# Designing a minibinder for a Rothia family I36 peptidase inhibitor

The target is a family I36 peptidase inhibitor from Rothia, or possibly one domain of it.

Target sequence: MKPSKLKALVAGFALATSMLIHAPHAEALGDSSCPNNRVCAWDYRNFETSYLGVHSSKGVFNYRTPYVGNRLNDKISSYSIGHSTGHYKYVMFYEHSYNPAASTGTGNAFYDKNGNRNAEMRRLAHPDGHRNGWEDKVSSFDEAN

Starting binder sequence: MLAEIFKKYGIELYRKIDNKFEKKSDEELKKMSIKDIKNADSVLIVVKGKEAIEEFRKLFDEA

Predicted complex (target, then binder):
């Protein structure tokens, strides 16, 4: 059992006796690292690649990604934005895919800064009032300055 | 200013504090500039619809 992770399976377990007791940490329960100039996305909360023994997909994308693919479309529940080495400091997260020739995406969107992450997209309120916020709503990304 | 534009286009600004997102009020937005938003550490900005996205990108990409 890895002491740096608190999976749903191990919720409520006491930690090793000699280590400082850490309260369950919703943030960064899984590995949230992401390469520079990329967006990392998971179909589970908390950057997890599995849940209740069911393996899930993790994706690593360019800042400009017209479609996240069928595996992750309408499933993304957490994300991590790698640091930018160029001019684009932000990523737009769009509800719909877009044509690669388009200048920008369409539909509802939100915007986050490179280096930021979100372990629980369900907590970000969605304009349409969805109970789980932006969880399972993102289909594409675009770079922004 | 930002508060008027955000209200007109339904743009919302949230700040991440620990594991919570706190929505900025109209009064707080009246005191902020685009530069303040870009310099903040943990900020999410929610835009609703095509017009809001286009207006938001003008504000942030050009600032």
């Amino acid at each position: 059992m890895k002491p740096s992770k608190l999976k749903a399976l191990v919720a409520g377990f006491a930690l090793a006796t000699s280590m400082l007791i850490h309260a369950p940490h919703a943030e960064a329960l899984g590995d949230s690292s992401c390469p520079n100039n990329r967006v990392c996305a998971w179909d589970y909360r908390n950057f997890e690649t599995s849940y209740l023994g069911v393996h899930s997909s993790k994706g690593v994308f360019n800042y400009r990604t017209p479609y996240v693919g069928n595996r992750l479309n309408d499933k993304i529940s957490s994300y991590s934005i790698g640091h930018s080495t160029g001019h684009y400091k932000y990523v737009m997260f769009y509800e719909h895919s877009y044509n690669p020739a388009a200048s920008t995406g369409t539909g509802n969107a939100f915007y986050d800064k490179n280096g930021n992450r979100n372990a629980e997209m369900r907590r970000l309120a969605h304009p349409d009032g969805h109970r789980n916020g932006w969880e399972d709503k993102v289909s594409s990304f675009d770079e922004a300055n | 200013m930002l508060a008027e534009i955000f209200k007109k286009y339904g743009i919302e600004l949230y700040r991440k504090i620990d594991n919570k997102f706190e929505k900025k009020s109209d009064e707080e937005l009246k005191k902020m500039s685009i530069k303040d938003i870009k310099n903040a550490d943990s900020v999410l900005i929610v835009v609703k619809g095509k017009e809001a996205i286009e207006e938001f990108r003008k504000l942030f990409d050009e600032a």

However plausible they look, the structures and binding effects described here are computed, not measured.

## Design 1

How does Phe60Ile rate as a change to the starting binder?

Neutral for predicted binding, most likely. In the binder's fourth helix, Phe60 rests against target Tyr111, whereas isoleucine meets target Asn145. Binder Asp61 loses its hydrogen bonding to Asn145, and binder Val46 gains contact with target Phe110, so gains and losses may cancel. The parent sequence, meaning the best design so far, stays the same.

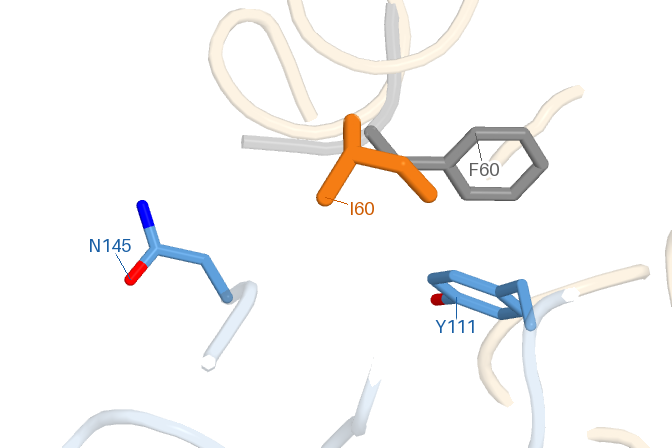
Phe60Ile, with the old side chain in gray, the new one in orange, and target Tyr111 and Asn145 in blue. Dashes in these pictures mark polar contacts in a single prediction; some don't hold up in repeat predictions, and the text doesn't count them.

## Design 2

Is predicted binding better after Phe60Tyr, or not?

No, it's worse. The binder can no longer be placed reliably on the target. The added hydroxyl may be hard to accommodate where Phe60 meets target Tyr111, but there is no dependable structure to confirm this.

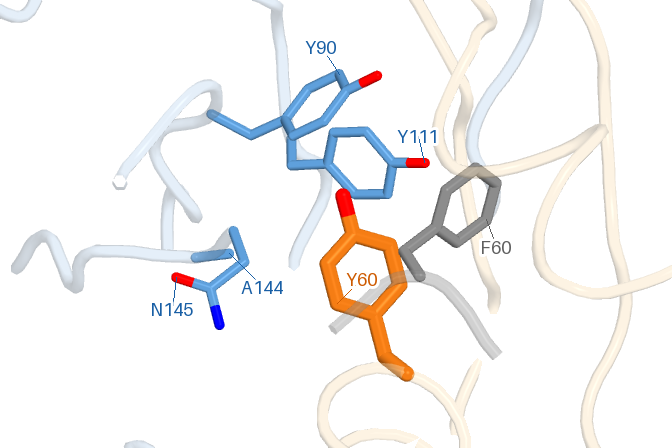
Phe60Tyr with target Tyr90, Tyr111, Ala144 and Asn145.

## Design 3

Is Lys38Ile with Ile45Trp predicted to enhance affinity, reduce it or leave it alone?

To reduce it, according to the prediction. In the parent sequence, Lys38 in the third helix hydrogen-bonds through its backbone to target Tyr90 and Lys113, while Ile45 in the third strand pairs with target Tyr111. The new complex is uncertain. Tryptophan may crowd the paired strands, though either substitution could be responsible.

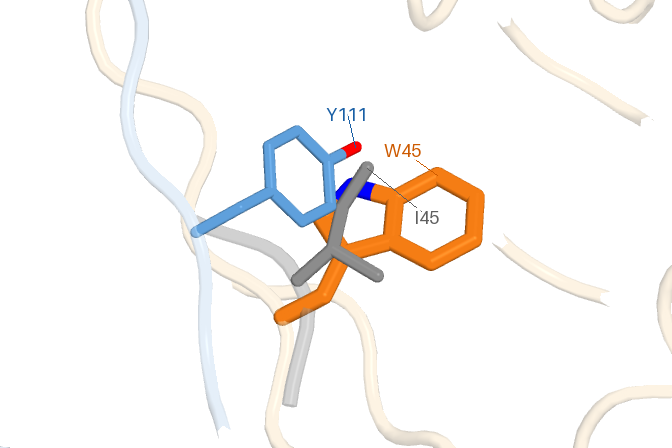
Ile45Trp beside target Tyr111.

## Design 4

How does Val47Phe rate as a modification to binding?

Highly beneficial, the prediction says. Val47, in the binder's third strand, makes a backbone hydrogen bond with target Ala109. Phenylalanine keeps that bond and settles against target Met92, Ala109, Phe110 and Tyr111, while binder Val46 gains contact with target Phe110 and Trp134. Covering this hydrophobic surface apparently outweighs losing the salt bridge from binder Arg57 to target Asp142. Val47Phe joins the parent sequence.

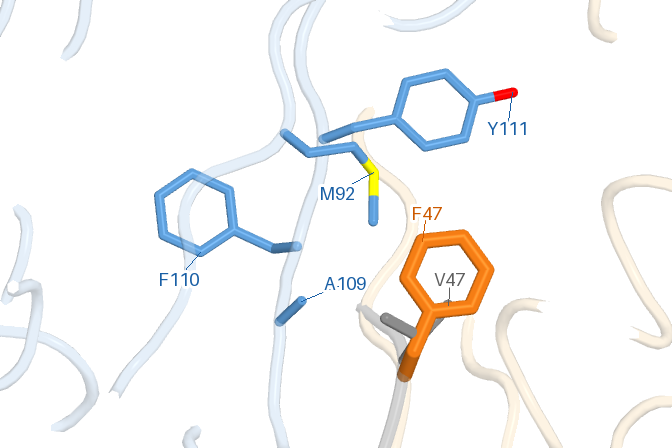
Val47Phe with target Met92, Ala109, Phe110 and Tyr111.

## Design 5

Does Asn19Asp improve binding, or not?

No, computed binding is worse. This binder loop residue only grazes target Ala119, Glu120 and Arg123, and aspartate keeps just a light touch on Arg123. Such faint contacts explain little, although a negative charge near Glu120 may be unfavorable.

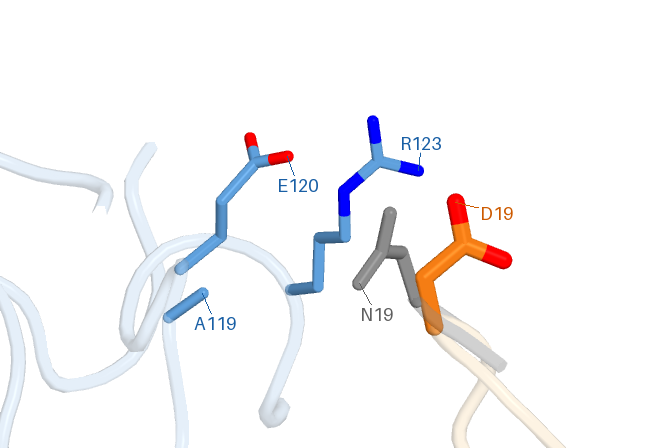
Asn19Asp with target Ala119, Glu120 and Arg123.

## Design 6

Is Phe21Ile affinity-enhancing, affinity-reducing or affinity-neutral?

About affinity-neutral, as modelled. From the binder's second strand, Phe21 lies against target Asn118, Arg123 and Leu124. Isoleucine gives up Asn118 but holds the others, suggesting that an aromatic ring is not essential here. The parent sequence keeps Phe21.

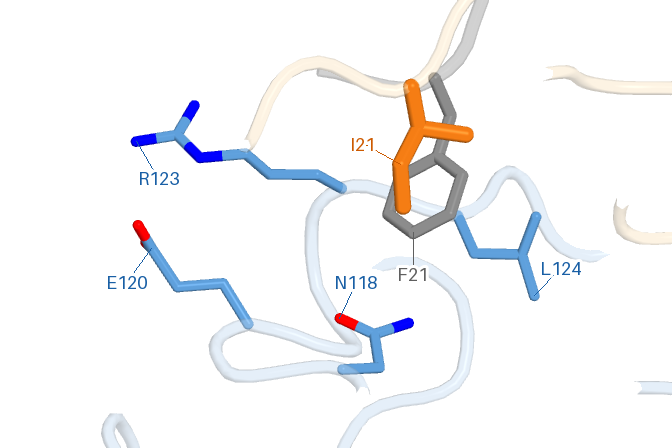
Phe21Ile with target Asn118, Glu120, Arg123 and Leu124.

## Design 7

How should Ile45Met be rated?

Most likely very harmful to predicted binding. Methionine preserves both the backbone pairing and the packing with target Tyr111, so the local contacts do not explain the drop. Elsewhere, binder Lys50 and Phe60 lose touch with target Thr106 and Tyr90 respectively, though other contacts form. A long, flexible side chain may support the strand less well than a beta-branched one, which forks next to the backbone.

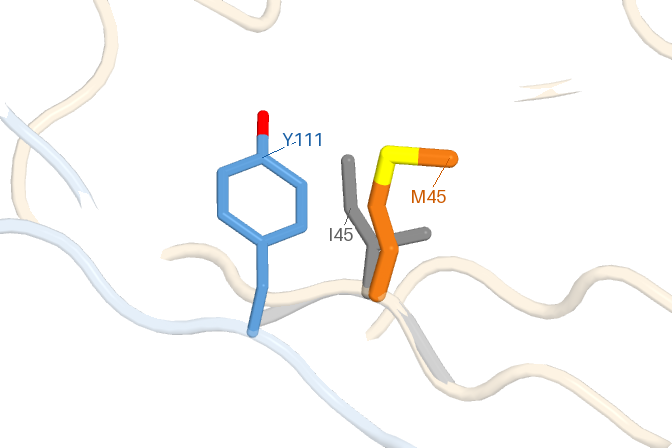
Ile45Met beside target Tyr111.

## Design 8

Is binding better after Tyr14Ile?

No, it is predicted to be worse. Tyr14, in the binder's first strand, spans target Leu124 and Ala125, but isoleucine reaches only Leu124. The broad ring probably covers this nonpolar stretch of target loop more fully.

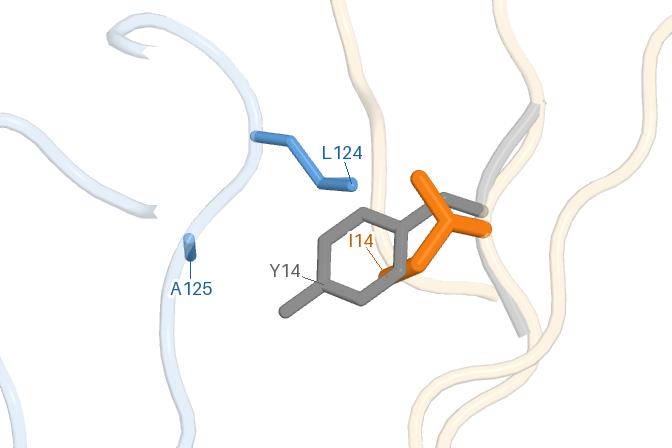
Tyr14Ile with target Leu124 and Ala125.

## Design 9

Where does Leu44Gln fall: enhancing, reducing or neutral?

It sharply reduces predicted affinity. Leu44, in the binder's third strand, nestles against target Phe110, Asp112 and Leu124. Glutamine forms hydrogen bonds to target Tyr79 and Asp112 but loses Phe110. The new bonds seem a poor return for giving up hydrophobic packing and taking an amide out of water.

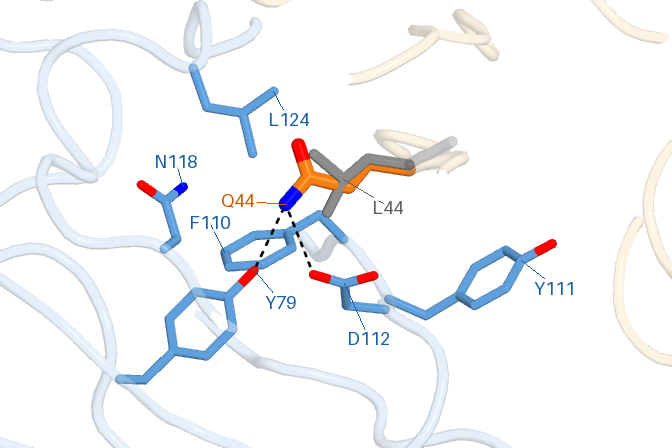
Leu44Gln among target residues including Tyr79, Phe110, Asp112 and Leu124.

## Design 10

What rating does Phe21Leu earn?

Very harmful to computed binding. Leucine retains target Leu124 but loses Asn118 and Arg123, and binder Tyr14 slips off target Ala125. Isoleucine, which is the same size, keeps Arg123 and is tolerated, so shape and contact with Arg123 appear to matter more than hydrophobicity alone.

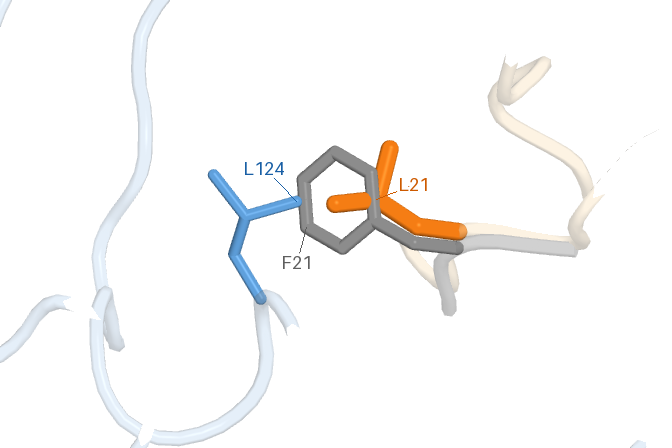
Phe21Leu beside target Leu124, with the old binder laid onto the new pose.

## Design 11

Is binding better with Lys38Ala and Ile45Arg together, or not?

No, it is expected to be far worse. Binder Lys38 now only brushes target Tyr90 and Lys113, and alanine brushes Tyr90 alone. Binder Arg45 stays paired with target Tyr111 and adds a hydrogen bond to Tyr90. However, binder Asp41, Phe47 and Phe60 lose their respective contacts with target Asn116, Phe110 and Tyr90. The long arginine may displace its neighbors, but its effect cannot be separated from the alanine's.

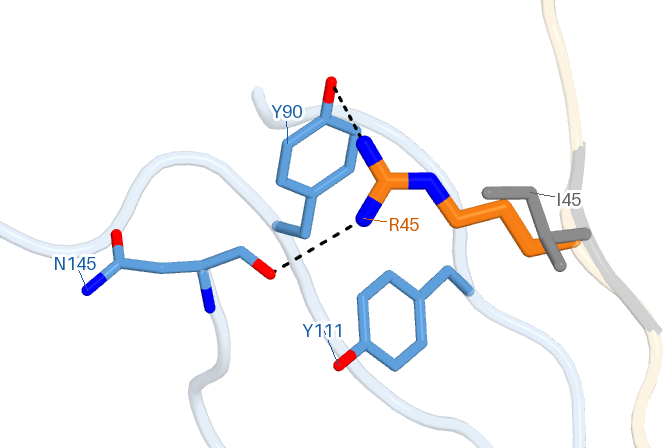
Ile45Arg with target Tyr90, Tyr111 and Asn145.

## Design 12

Does Lys16Met raise affinity, lower it or make no difference?

It lowers predicted affinity. Lys16, in the binder's first strand, donates a hydrogen bond to the backbone of target Arg117. Methionine has a similar reach but no side-chain donor and scarcely meets Arg117, which probably accounts for the loss.

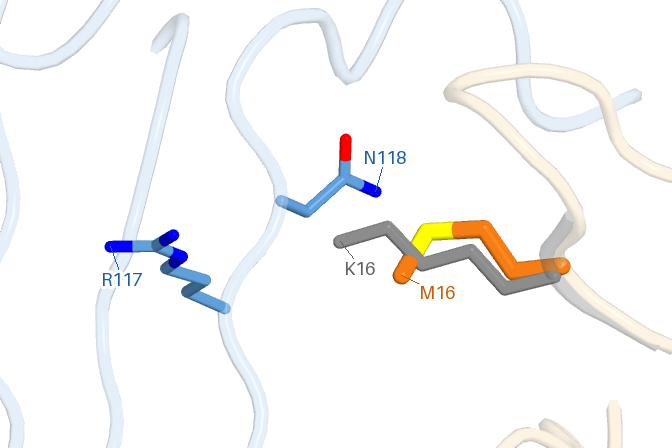
Lys16Met with target Arg117 and Asn118.

## Design 13

How does Ile53Lys rate as a change to the binder?

Most likely very harmful to modelled binding. Ile53, in the binder's fourth helix, leans on target Met92 and Tyr94. With lysine, no trustworthy arrangement of the complex emerges. The cost of pressing a charge against these largely nonpolar side chains is a plausible cause.

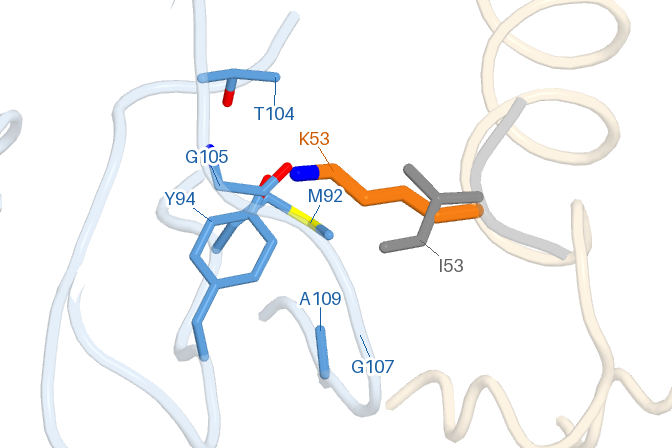
Ile53Lys laid onto the earlier design's pose, near target residues including Met92, Tyr94 and Ala109.

## Design 14

Is binding better after Ile45Val, or not?

Better, yes, in the prediction. Valine shows the same backbone pairing and packing with target Tyr111 as isoleucine, so the contacts leave the gain unexplained. It may keep the strand-favoring beta branch while fitting more easily into limited space. Ile45Val joins Val47Phe in the parent sequence.

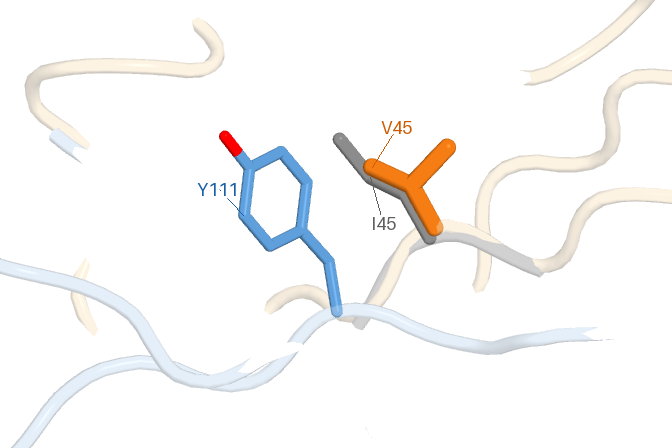
Ile45Val beside target Tyr111.

## Design 15

Is Phe21Ile with Val45Phe affinity-enhancing, affinity-reducing or affinity-neutral?

Strongly affinity-reducing, as computed. In the parent sequence, Phe21 covers target Asn118, Arg123 and Leu124, and Val45 pairs with target Tyr111. Where the altered binder sits is unclear. Because Phe21Ile alone is tolerated in design 6, suspicion falls on the bulky ring at binder position 45, though that substitution is not tested alone.

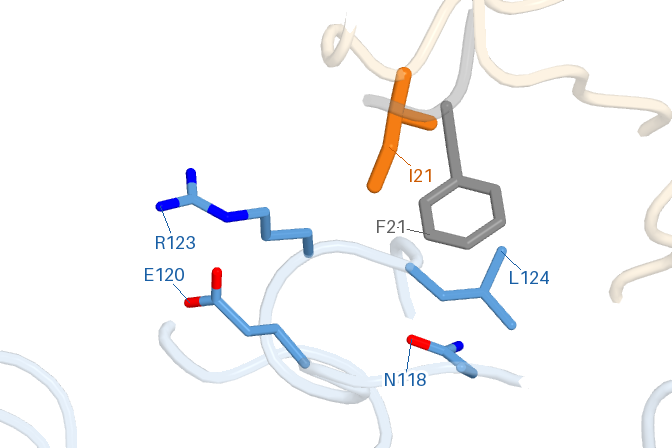
Phe21Ile laid onto the earlier design's pose, with target Asn118, Glu120, Arg123 and Leu124.

## Design 16

How do Asn19Tyr and Val45Leu rate together?

Very harmful to predicted binding. Binder Asn19 skims target Glu120 and Arg123, and binder Val45 sits against target Tyr111, but the new complex is too uncertain to show what replaces these contacts. Leucine's extra bulk and missing beta branch could be at fault, as could the large tyrosine in the loop.

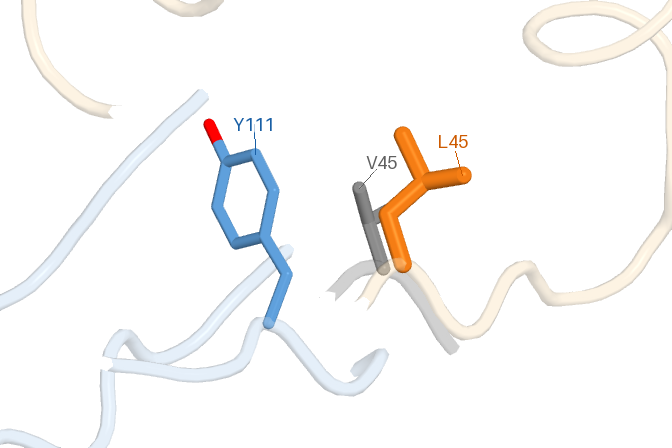
Val45Leu laid onto the earlier design's pose, beside target Tyr111.

## Design 17

Does binding improve with Leu44Trp and Phe47Gln?

No, modelled binding is far worse. Binder Leu44 and Phe47 share the hydrophobic surface around target Phe110, reaching target Leu124 and Met92 respectively. With both replaced, the binder has no convincing placement. Tryptophan may be too large and glutamine too polar, but the blame cannot be divided.

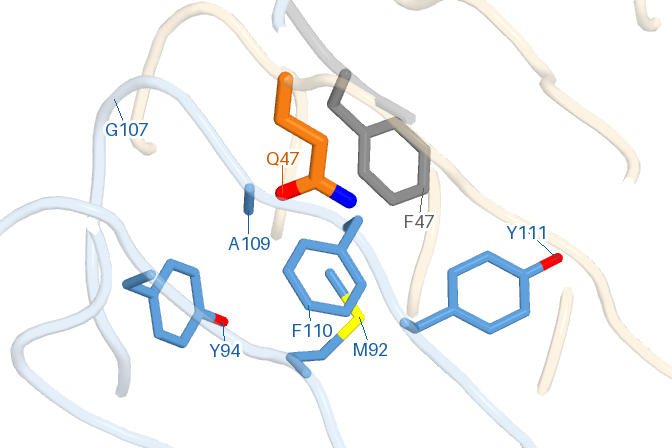
Phe47Gln among target residues including Met92, Ala109, Phe110 and Tyr111.

## Design 18

With Val45 now in the parent sequence, does Asn19Asp enhance affinity, reduce it or leave it unchanged?

It greatly reduces predicted affinity. Asparagine lightly touches target Glu120 and Arg123, whereas aspartate brings its negative charge close to target Glu27 and Glu120. Repulsion is the likely cause, and it would also fit the smaller loss in design 5.

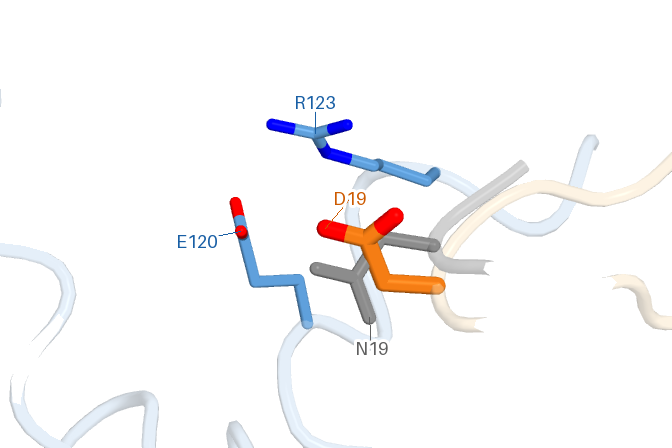
Asn19Asp with target Glu120 and Arg123.

## Design 19

How does Leu44Ile combined with Phe60Trp rate?

Highly beneficial to predicted binding, most likely. Binder Ile44 keeps leucine's contacts with target Phe110, Asp112 and Leu124. Binder Trp60 keeps phenylalanine's contacts with target Tyr90 and Asn145, reaches target Tyr111 as well, and hydrogen-bonds to the Asn145 backbone. The indole offers a wider surface and an NH donor, while isoleucine may steady the strand, so neither can take sole credit. Both are carried forward.

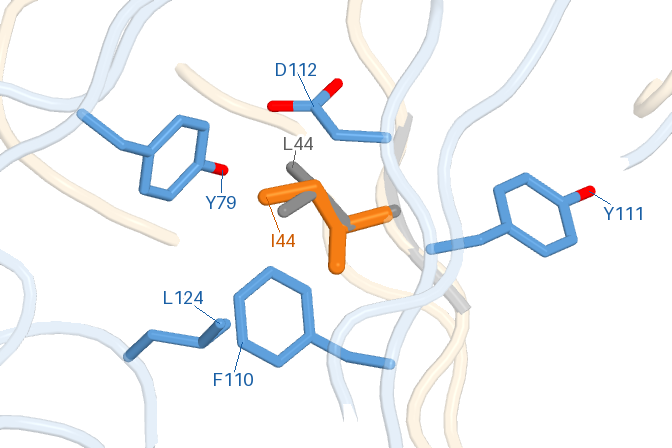
Leu44Ile with target Tyr79, Phe110, Tyr111, Asp112 and Leu124.

## Which design comes out best?

Design 19, which carries Leu44Ile, Ile45Val, Val47Phe and Phe60Trp. It is predicted to bind far better than the starting binder, and its interface is modelled with confidence.

Final binder sequence: MLAEIFKKYGIELYRKIDNKFEKKSDEELKKMSIKDIKNADSVIVVFKGKEAIEEFRKLWDEA

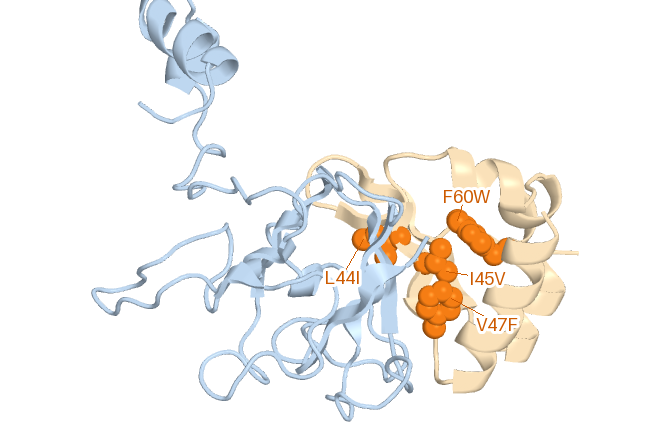
The whole final complex, with the target in pale blue, the binder in pale orange and the side chains that differ from the start as orange spheres.

## What does this target want from a binder?

The predictions favor a hydrophobic binder strand, positions 44 to 47, whose backbone pairs with target Ala109 and Tyr111. Along it, they favor leucine or isoleucine at 44, a small beta-branched valine at 45, and phenylalanine at 47 to cover the surface around target Met92 and Phe110. Binder Val46, never varied, adds packing that extends to target Pro127 and Trp134.

In the binder's fourth helix, the preference is for nonpolar Ile53 against target Met92 and, at least alongside Ile44, for Trp60 against target Tyr90, Tyr111 and Asn145. Elsewhere on the binder, the predictions favor a broad ring at 14, a hydrogen-bond donor at 16, and phenylalanine or isoleucine at 21 to reach target Arg123.

They argue against aspartate at binder position 19, leucine at 21, glutamine at 44, lysine at 53 and tyrosine at 60. Long or bulky side chains at 45 also look risky, though only methionine is tested alone. Extra hydrogen bonds are not favored when they come at the expense of hydrophobic packing.